Q: The target is an AMP-activated protein kinase glycogen-binding domain-containing protein from a Thermoplasmatota archaeon: MGRKGYKMKEDTVVFILEDHLDADEVFVVGNFMGWESGEKDWRMELVDGHWELEVEKDRLSGGFDEFTFVVDGEWLDADKDAENVNYCAGHGYRYVIE

The starting binder is an antibody Fv: VH: QVQLVQSGAEVKKPGSSVKVSCKASGGSFYDALTSWVRQAPGQGLEWMGGIVLKYDVTNYAQKFQGRVTITADESTSTAYMELSSLRSEDTAVYYCARTDLTLFALAFWGQGTLVTVSS VL: DIQMTQSPSSLSASVGDRVTITCRASQSVYKFLNWYQQKPGKAPKLLIYAASKLQSGVPSRFSGSGSGTDFTLTISSLQPEDFATYYCQQDYGEYATFGQGTKVEIK

Here is the predicted structure of the unmutated complex.
């Protein structure tokens, strides 16, 4: 099942952001890393017209996971039209990995 | 700087409705989450719901589902909370509050609107 | 809903005392925990966001700590203007919820 914000590989997960290409830095934040902004291991790289970060699946919680992107210090809402999003009271949409 | 100014105090009878307004100035009204929080006399804070115009999302605390309606008008930068089927237990100060776009918290608060429900 | 339980519900303290207020969530809210101060007749004021980050203009005697389910607000040396009611609030879940409040009174 296709989902936005990430792609699942055999042993890894690739986080993908296809816009904000003029940003200075983009990070992944999620429950699996305590929602801590600016963590060096979660910094994305700009590759061929999109932001990318590949991590091992054991970095995830192994259950229901949520994430989004932080672009130059601002937390992005997930794309509300994507199939894999939840809304939260204070922070907008988050992407879901199941 | 963000400022939130609410409509004046109201006295209502049981079974009626009340609609409280919250006019914002400063900051981005379209992108910001505006929440409604109430406080009964001598009691704590209770989150009722919130609205974000950018995403056409309105979310209500389960306790208030079916009785509360939150709306907003971008052209006047004004949010509204309407509470129907009022009871004496709904006597409270009603606050609007808004997040900062870089924070996860209600950084800006209106002055509060006292709604008194009495027979 | 995620339930937030504060402890104690009230306390008496003197100027200069170290005050500690705790907040427990019924499930993990990670670091999505805020603290507010409210004085009688006034709107709440944000003190701490993201569990430990101090809001602009808030004195450094206020600090927050914790993550997951257990959180603490600390006032290192209580001042006369700190006598107020303090609320924790989570905004991780689908619905935001407040703790019941902790009233800090003059001893």
């Amino acid at each position: 099942m296709g989902r936005k914000g990430y792609k699942m590989k055999e042993d890894t997960v690739v986080f993908i952001l296809e816009d904000h290409l003029d940003a200075d830095e983009v990070f992944v934040v999620g429950n699996f890393m305590g929602w801590e902004s600016g963590e060096k291991d979660w910094r994305m790289e700009l590759v061929d017209g999109h932001w990318e970060l590949e991590v091992e699946k054991d970095r995830l919680s192994g259950g229901f996971d949520e994430f989004t992107f932080v672009v130059d210090g601002e937390w992005l809402d997930a794309d509300k039209d994507a199939e894999n999003v939840n809304y939260c009271a204070g922070h907008g949409y988050r992407y879901v990995i199941e | 700087q963000v400022q939130l100014v609410q409509s004046g105090a109201e006295v209502k009878k049981p079974g009626s409705s009340v609609k409280v307004s919250c006019k914002a100035s400063g900051g981005s009204f379209y992108d910001a989450l505006t929440s409604w929080v109430r406080q009964a006399p001598g009691q704590g804070l209770e989150w009722m719901g919130g609205i974000v115009l950018k995403y056409d999302v309105t979310n209500y605390a389960q306790k208030f589902q079916g009785r509360v309606t939150i709306t907003a008008d971008e052209s006047t930068s004004t949010a509204y909370m309407e509470l129907s089927s009022l009871r004496s237990e709904d006597t409270a100060v009603y606050y609007c509050a808004r997040t900062d776009l870089t924070l996860f918290a209600l950084a800006f608060w209106g002055q509060g609107t006292l709604v008194t429900v009495s027979s | 809903d995620i339930q937030m339980t504060q402890s104690p519900s009230s306390l008496s303290a003197s100027v200069g005392d170290r005050v500690t207020i705790t907040c427990r969530a019924s499930q993990s809210v990670y670091k999505f925990l805020n603290w507010y101060q409210q004085k009688p007749g006034k709107a709440p004021k944000l003190l701490i966001y993201a569990a430990s980050k101090l809001q602009s203009g808030v004195p450094s005697r206020f600090s927050g700590s914790g993550s997951g389910t257990d959180f603490t607000l600390t006032i290192s040396s209580l001042q006369p203007e700190d006598f107020a009611t303090y609320y924790c609030q989570q905004d991780y879940g689908e619905y935001a919820t407040f703790g019941q409040g902790t009233k800090v009174e003059i001893k």

Where do they meet?

A: All structures and outcomes here are computed, and none rests on measurement. Numbering is sequential along each chain; H: and L: mark the binder's heavy and light chains, and target residues have no prefix.

The site centres on the target's strands and loop from Tyr87 to Arg94. CDR-H2 meets Tyr87, Tyr93, Asp77 and Lys80, while CDR-H3 lies against Trp75 and His91. CDR-L1 covers the area around Trp35 and Glu36, and CDR-L3 reaches Trp35, Glu66, Arg94 and Ala89 through His91.

Q: With that as the baseline, what about H:phenylalanine 104 to serine plus L:tyrosine 92 to aspartate?

A: H:Phe104 rests on Trp75 and His91. L:Tyr92 lies against Trp35 and Arg94, with a hydrogen bond to Glu66 and a backbone hydrogen bond to Arg94. This design is predicted to bind far worse. It has no reliable placement on the target. Losing two aromatic rings probably removes substantial packing, though their shares cannot be separated.

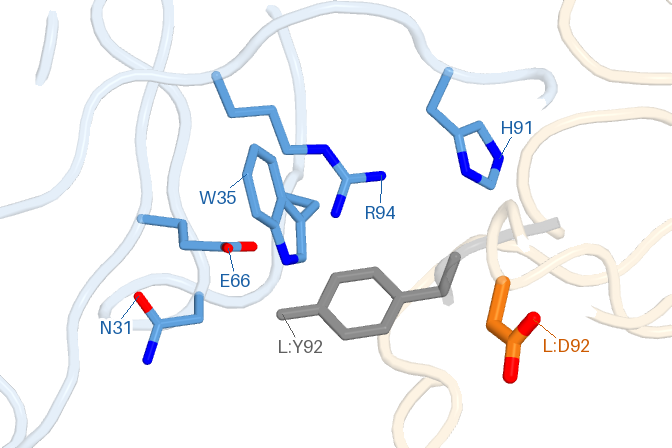
L:tyrosine 92 to aspartate near Trp35, Glu66 and Arg94, with the old side chain gray, the new one orange and target residues blue. In every panel, a dashed line is a polar contact in that particular model; a bond that most other predictions lack is treated as absent in the text.

Q: And L:tyrosine 92 to phenylalanine?

A: The tyrosine contacts Trp35, Glu66 and Arg94, and phenylalanine differs only by lacking its hydroxyl. The mutation is expected to reduce affinity. The new contacts are uncertain, but the result suggests that the hydroxyl matters, probably through its bond to Glu66.

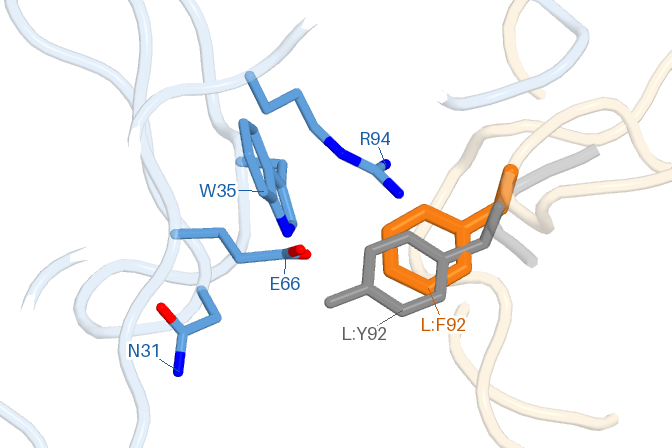
L:tyrosine 92 to phenylalanine, with Asn31, Trp35, Glu66 and Arg94.

Q: What happens with H:tyrosine 55 to isoleucine and L:tyrosine 30 to glycine?

A: H:Tyr55 hydrogen-bonds to Asp77 and also touches Lys80 and Tyr93; L:Tyr30 covers Asn31 and Trp35. The modelled interaction gets much weaker, and no dependable arrangement emerges. Isoleucine lacks the hydroxyl and glycine has no side chain, so both sides of the site may suffer.

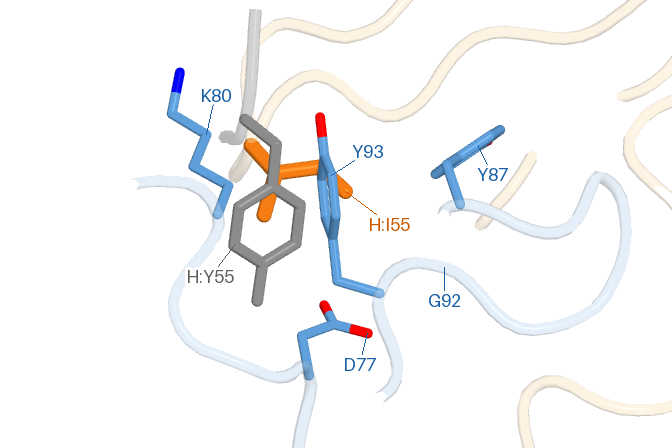
H:tyrosine 55 to isoleucine, with Asp77, Lys80, Tyr87 and Tyr93.

Q: How about H:valine 57 to proline with L:phenylalanine 32 to methionine?

A: H:Val57 sits against Tyr87 and Tyr93, and L:Phe32 among Trp35, Trp75 and His91. The pair is predicted to impair binding. Its geometry is unclear. Proline might distort CDR-H2, or flexible methionine might fill the aromatic cluster less well than a flat ring.

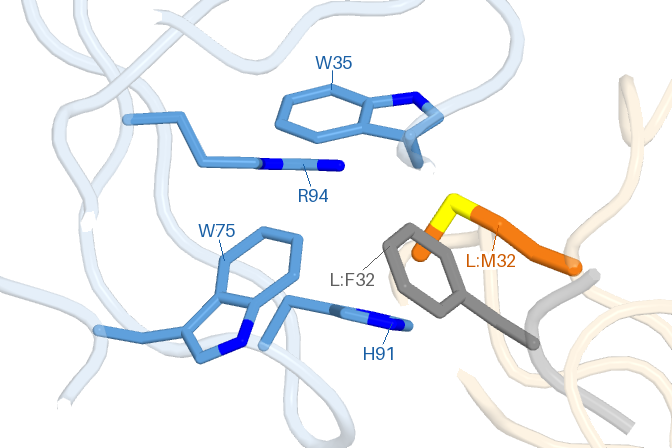
L:phenylalanine 32 to methionine, with Trp35, Trp75 and His91.

Q: What does L:aspartate 91 to glutamate do?

A: L:Asp91 touches Gly90 and hydrogen-bonds to His91. Expected affinity stays about the same, and the baseline stands. The longer glutamate only grazes Cys88 through His91, so the original hydrogen bond may contribute little.

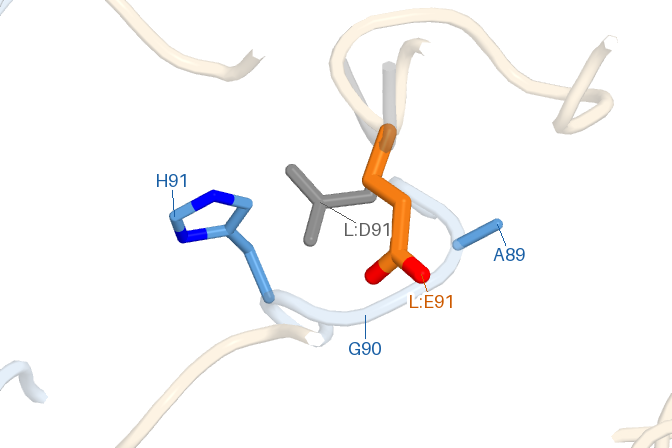
L:aspartate 91 to glutamate, with Ala89, Gly90 and His91.

Q: And L:alanine 96 to isoleucine?

A: This CDR-L3 alanine scarcely reaches Ala89. The mutation is expected to enhance affinity, and it joins the baseline. Isoleucine settles against Ala89, plausibly filling spare room with nonpolar surface. Elsewhere, H:Lys54 gains a salt bridge to Asp77, H:Tyr55 trades contact with Lys80 for Tyr87, and L:Gly93 loses its backbone hydrogen bond with Ala89.

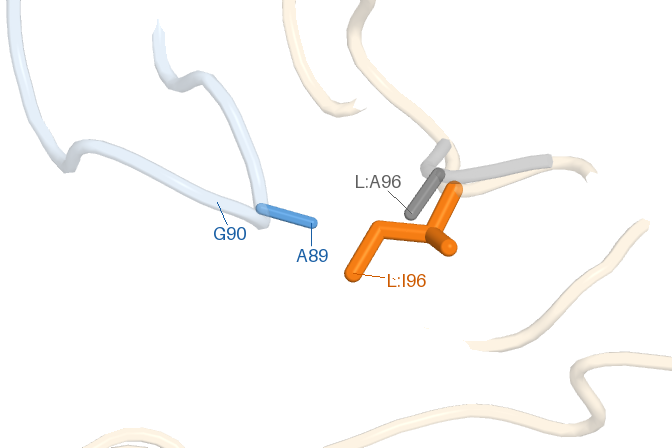
L:alanine 96 to isoleucine, with Ala89 and Gly90.

Q: What about H:tyrosine 55 to glutamate with L:tyrosine 30 to serine?

A: H:Tyr55 now bonds to Asp77 and touches Tyr87, Gly92 and Tyr93, while L:Tyr30 rests on Asn31 and Trp35. The design is predicted to bind worse. Glutamate keeps much of the packing and hydrogen-bonds to Tyr87, but brings negative charge near Asp77. Serine merely brushes Asn31.

The salt bridges from H:Lys54 to Asp77 and L:Lys31 to Glu36 disappear, although L:Lys53 picks up Glu36. Uncovering Trp35 may be one cost, but neither mutation is isolated.

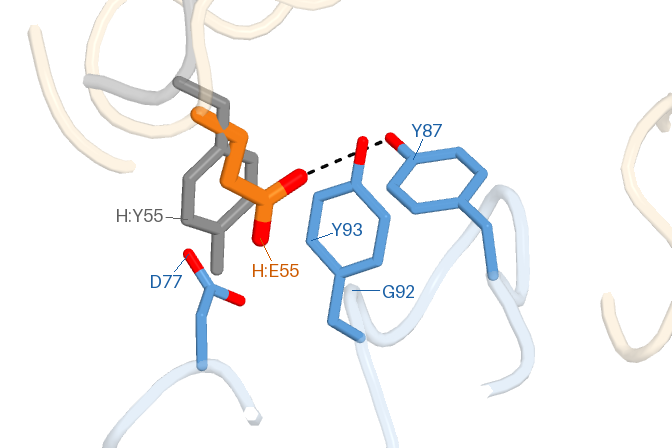
H:tyrosine 55 to glutamate near Asp77, Tyr87 and Tyr93, with the old binder laid onto the new pose.

Q: How does H:asparagine 59 to threonine fare?

A: H:Asn59, in CDR-H2, lies against Tyr87. The modelled interaction gets stronger, so the baseline now carries H:Thr59 and L:Ile96. Threonine contacts Ala89 instead, and its methyl group may suit that small nonpolar side chain.

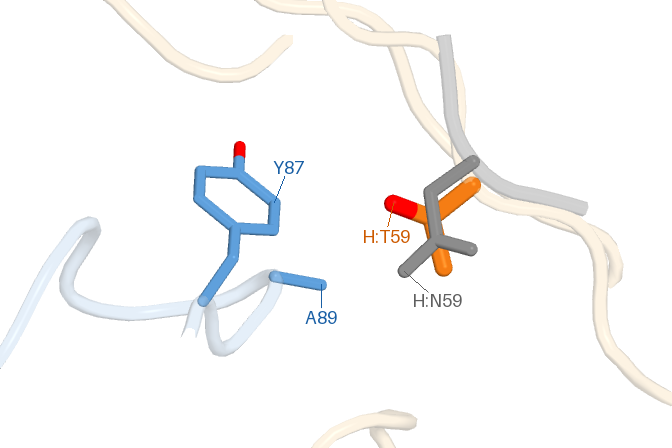
H:asparagine 59 to threonine, with Tyr87 and Ala89.

Q: What does L:tyrosine 92 to aspartate do alone?

A: The tyrosine still spans Trp35, Glu66 and Arg94. This mutation is expected to reduce affinity greatly, and it leaves no trustworthy model of the complex. Aspartate is probably too short to replace the ring's packing and may repel Glu66.

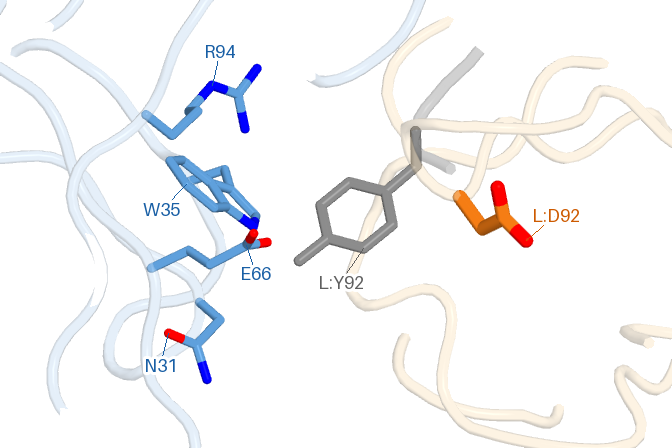
L:tyrosine 92 to aspartate, with Asn31, Trp35, Glu66 and Arg94.

Q: And L:tyrosine 92 to arginine?

A: The starting contacts are again Trp35, Glu66 and Arg94. The design is predicted to bind far worse. Arginine forms a salt bridge with Glu66, but loses the ring's packing and puts positive charge beside Arg94. A backbone hydrogen bond between L:Glu94 and Ala89 also goes. With both charges nearby, this spot seems to suit a neutral ring that can hydrogen-bond.

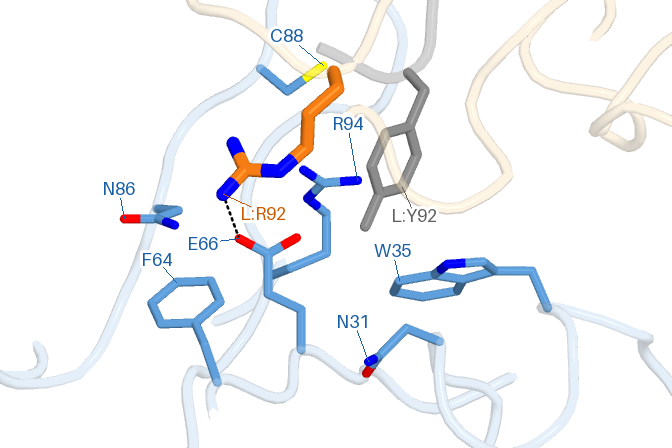
L:tyrosine 92 to arginine, with Trp35, Phe64, Glu66 and Arg94.

Q: What about H:threonine 59 to asparagine with L:lysine 31 to glycine?

A: H:Thr59 touches Ala89, and L:Lys31 forms a salt bridge with Glu36. Together the mutations are predicted to impair binding severely. Asparagine hardly reaches Tyr87, and glycine makes no lasting contact. The framework residue H:Trp47 leaves Ala89, and L:Asp91 shifts from His91 to Gly90. Undoing the helpful threonine probably explains part of the drop, and losing the salt bridge may add to it.

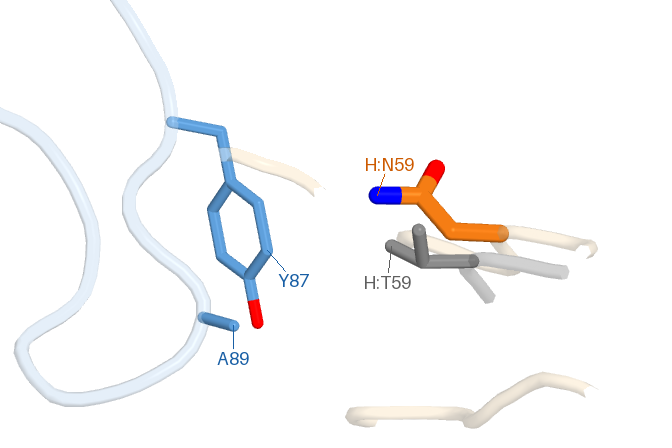
H:threonine 59 to asparagine, with Tyr87 and Ala89.

Q: How about L:phenylalanine 32 to histidine?

A: In this baseline, L:Phe32 nestles against Trp35 and His91. The modelled interaction gets much weaker, and the new contacts cannot be assigned with confidence. Histidine is aromatic but smaller and more polar, which suggests that this position needs a hydrophobic ring.

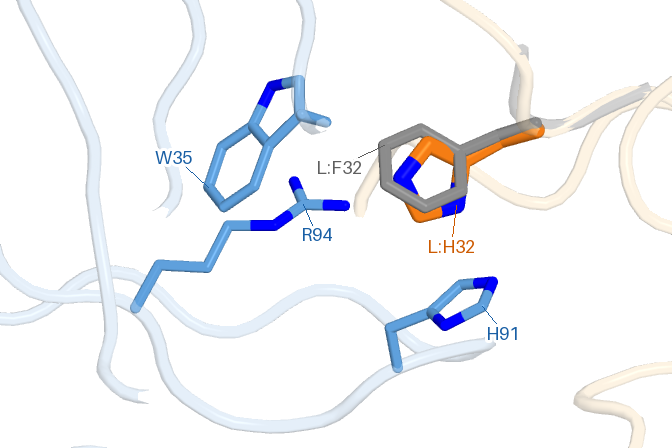
L:phenylalanine 32 to histidine near Trp35, His91 and Arg94, with the variant laid onto the earlier design's pose.

Q: What happens with H:tyrosine 55 to aspartate?

A: The tyrosine hydrogen-bonds to Asp77 and lies against it, Tyr87 and Tyr93. Predicted binding is essentially unchanged, and the baseline keeps tyrosine. Aspartate sits near the like charge of Asp77, but touches both target tyrosines and hydrogen-bonds to Tyr87, which may compensate. This tolerance hints that L:Tyr30 is the costlier loss in the earlier pairs.

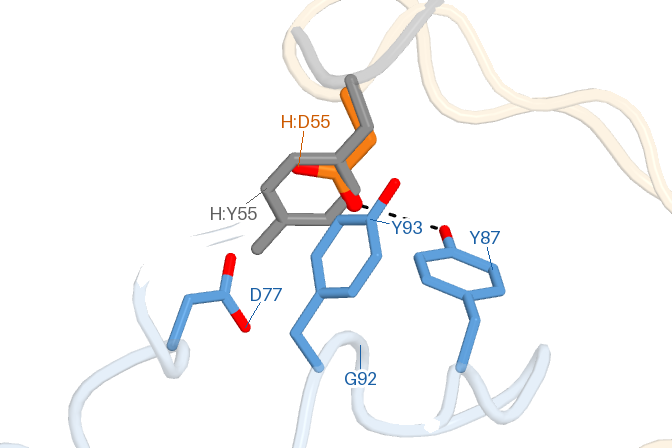
H:tyrosine 55 to aspartate, with Asp77, Tyr87 and Tyr93.

Q: And H:valine 52 to leucine?

A: This CDR-H2 valine just skims Tyr87. The design is predicted to bind about equally well, so valine stays. Leucine makes fuller contact with Tyr87, while H:Tyr55 gains Lys80, L:Phe32 gains Trp75 and L:Ile96 gains Gly90. The contacts do not explain why this brings no benefit.

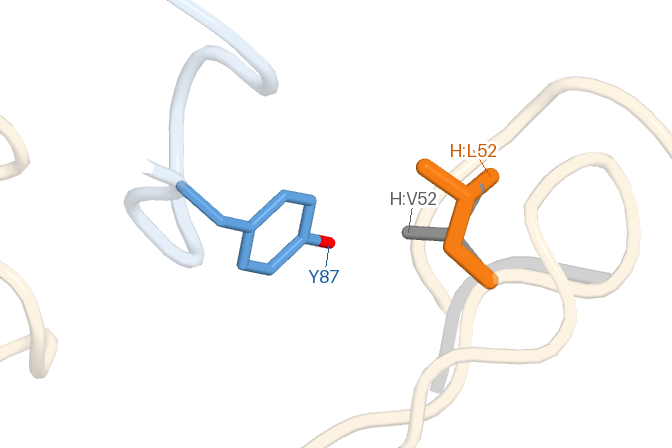
H:valine 52 to leucine, with Tyr87.

Q: What about H:phenylalanine 104 to leucine with L:phenylalanine 32 to serine?

A: Both rings touch His91, and L:Phe32 also meets Trp35. The pair is expected to reduce affinity sharply, and the binder's placement becomes uncertain. Small, polar serine could account for much of this, given the histidine result at L:Phe32, but leucine's share is unknown.

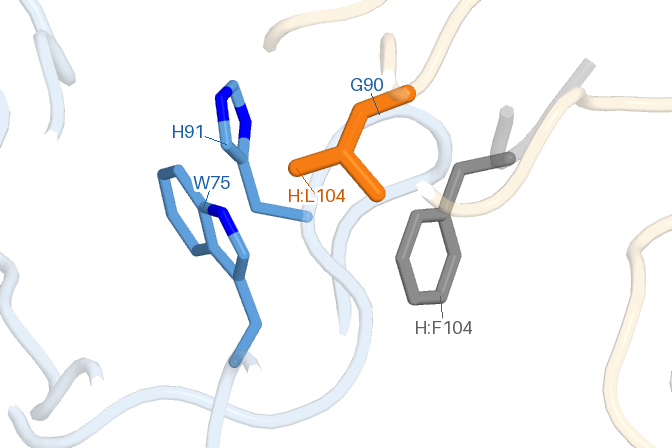
H:phenylalanine 104 to leucine, with Trp75, Gly90 and His91.

Q: How do H:phenylalanine 104 to tyrosine and L:tyrosine 30 to isoleucine fare?

A: H:Phe104 rests on His91, and L:Tyr30 on Asn31, Gly34 and Trp35. The design is predicted to bind much worse. The new tyrosine keeps His91, but isoleucine finds no stable contact. L:Tyr92 also loses Trp35, H:Trp47 loses Ala89, and L:Asp91 shifts toward Gly90. A loosened hold around Trp35 is a plausible cause, though the added hydroxyl may contribute.

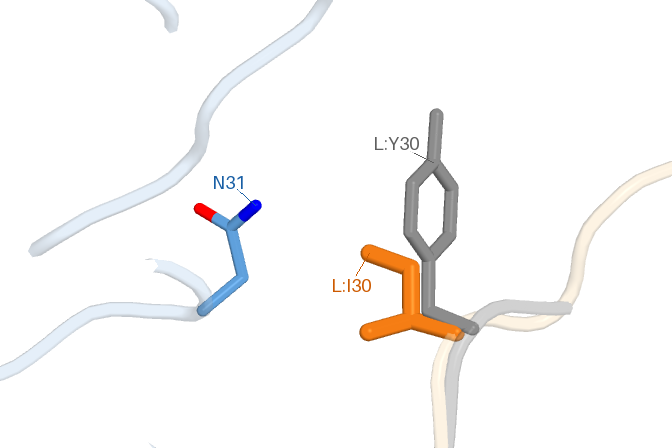
L:tyrosine 30 to isoleucine near Asn31, with the old binder laid onto the new pose.

Q: And H:phenylalanine 104 to lysine with L:glutamate 94 to lysine?

A: H:Phe104 touches His91, and L:Glu94 shares a backbone-to-backbone hydrogen bond with Ala89. The pair is predicted to improve binding and enters the baseline. Each lysine keeps its predecessor's contact, so the contacts do not explain the gain. Extra positive charge may suit this acidic target, but neither mutation can take the credit alone.

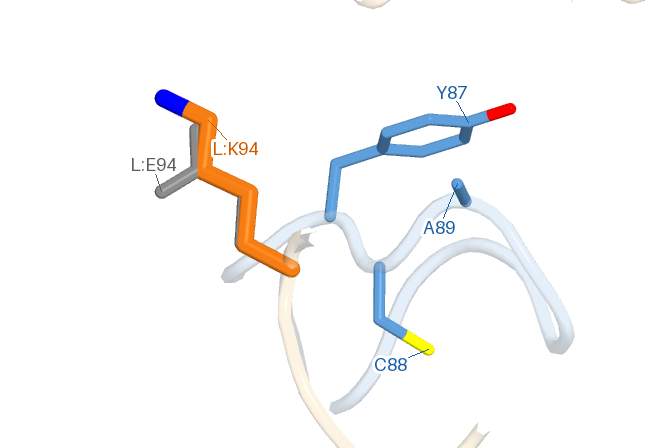
L:glutamate 94 to lysine, with Tyr87, Cys88 and Ala89.

Q: Which design is best overall?

A: The one carrying H:Thr59, H:Lys104, L:Lys94 and L:Ile96, which is predicted to bind far better than the start and has a confidently modelled interface: VH: QVQLVQSGAEVKKPGSSVKVSCKASGGSFYDALTSWVRQAPGQGLEWMGGIVLKYDVTTYAQKFQGRVTITADESTSTAYMELSSLRSEDTAVYYCARTDLTLKALAFWGQGTLVTVSS VL: DIQMTQSPSSLSASVGDRVTITCRASQSVYKFLNWYQQKPGKAPKLLIYAASKLQSGVPSRFSGSGSGTDFTLTISSLQPEDFATYYCQQDYGKYITFGQGTKVEIK

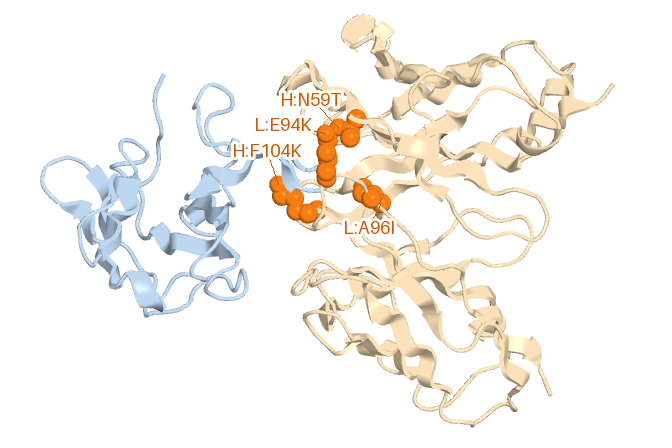
The whole final complex, with the target pale blue, the binder pale orange and side chains that differ from the start as orange spheres.

Q: What does this target want from a binder?

A: The predictions favor light-chain aromatic rings around Trp35. The clearest cases are L:Tyr92, which also engages Glu66 and Arg94, and hydrophobic L:Phe32, which also meets His91. They support keeping L:Tyr30 and the L:Lys31 salt bridge to Glu36 too, though that evidence comes from paired mutations.

Near Ala89, they favor the branched side chains of H:Thr59 and L:Ile96, alongside packing from H:Trp47 and a CDR-L3 backbone hydrogen bond. H:Lys104 and L:Lys94 are favored as a pair. There is some latitude for leucine in place of H:Val52, aspartate for H:Tyr55 and glutamate for L:Asp91, each without an expected gain.

They argue against putting a charge at L:Tyr92 or removing its hydroxyl, making L:Phe32 polar, or trimming the CDR-L1 side chains that cover Trp35 and Glu36.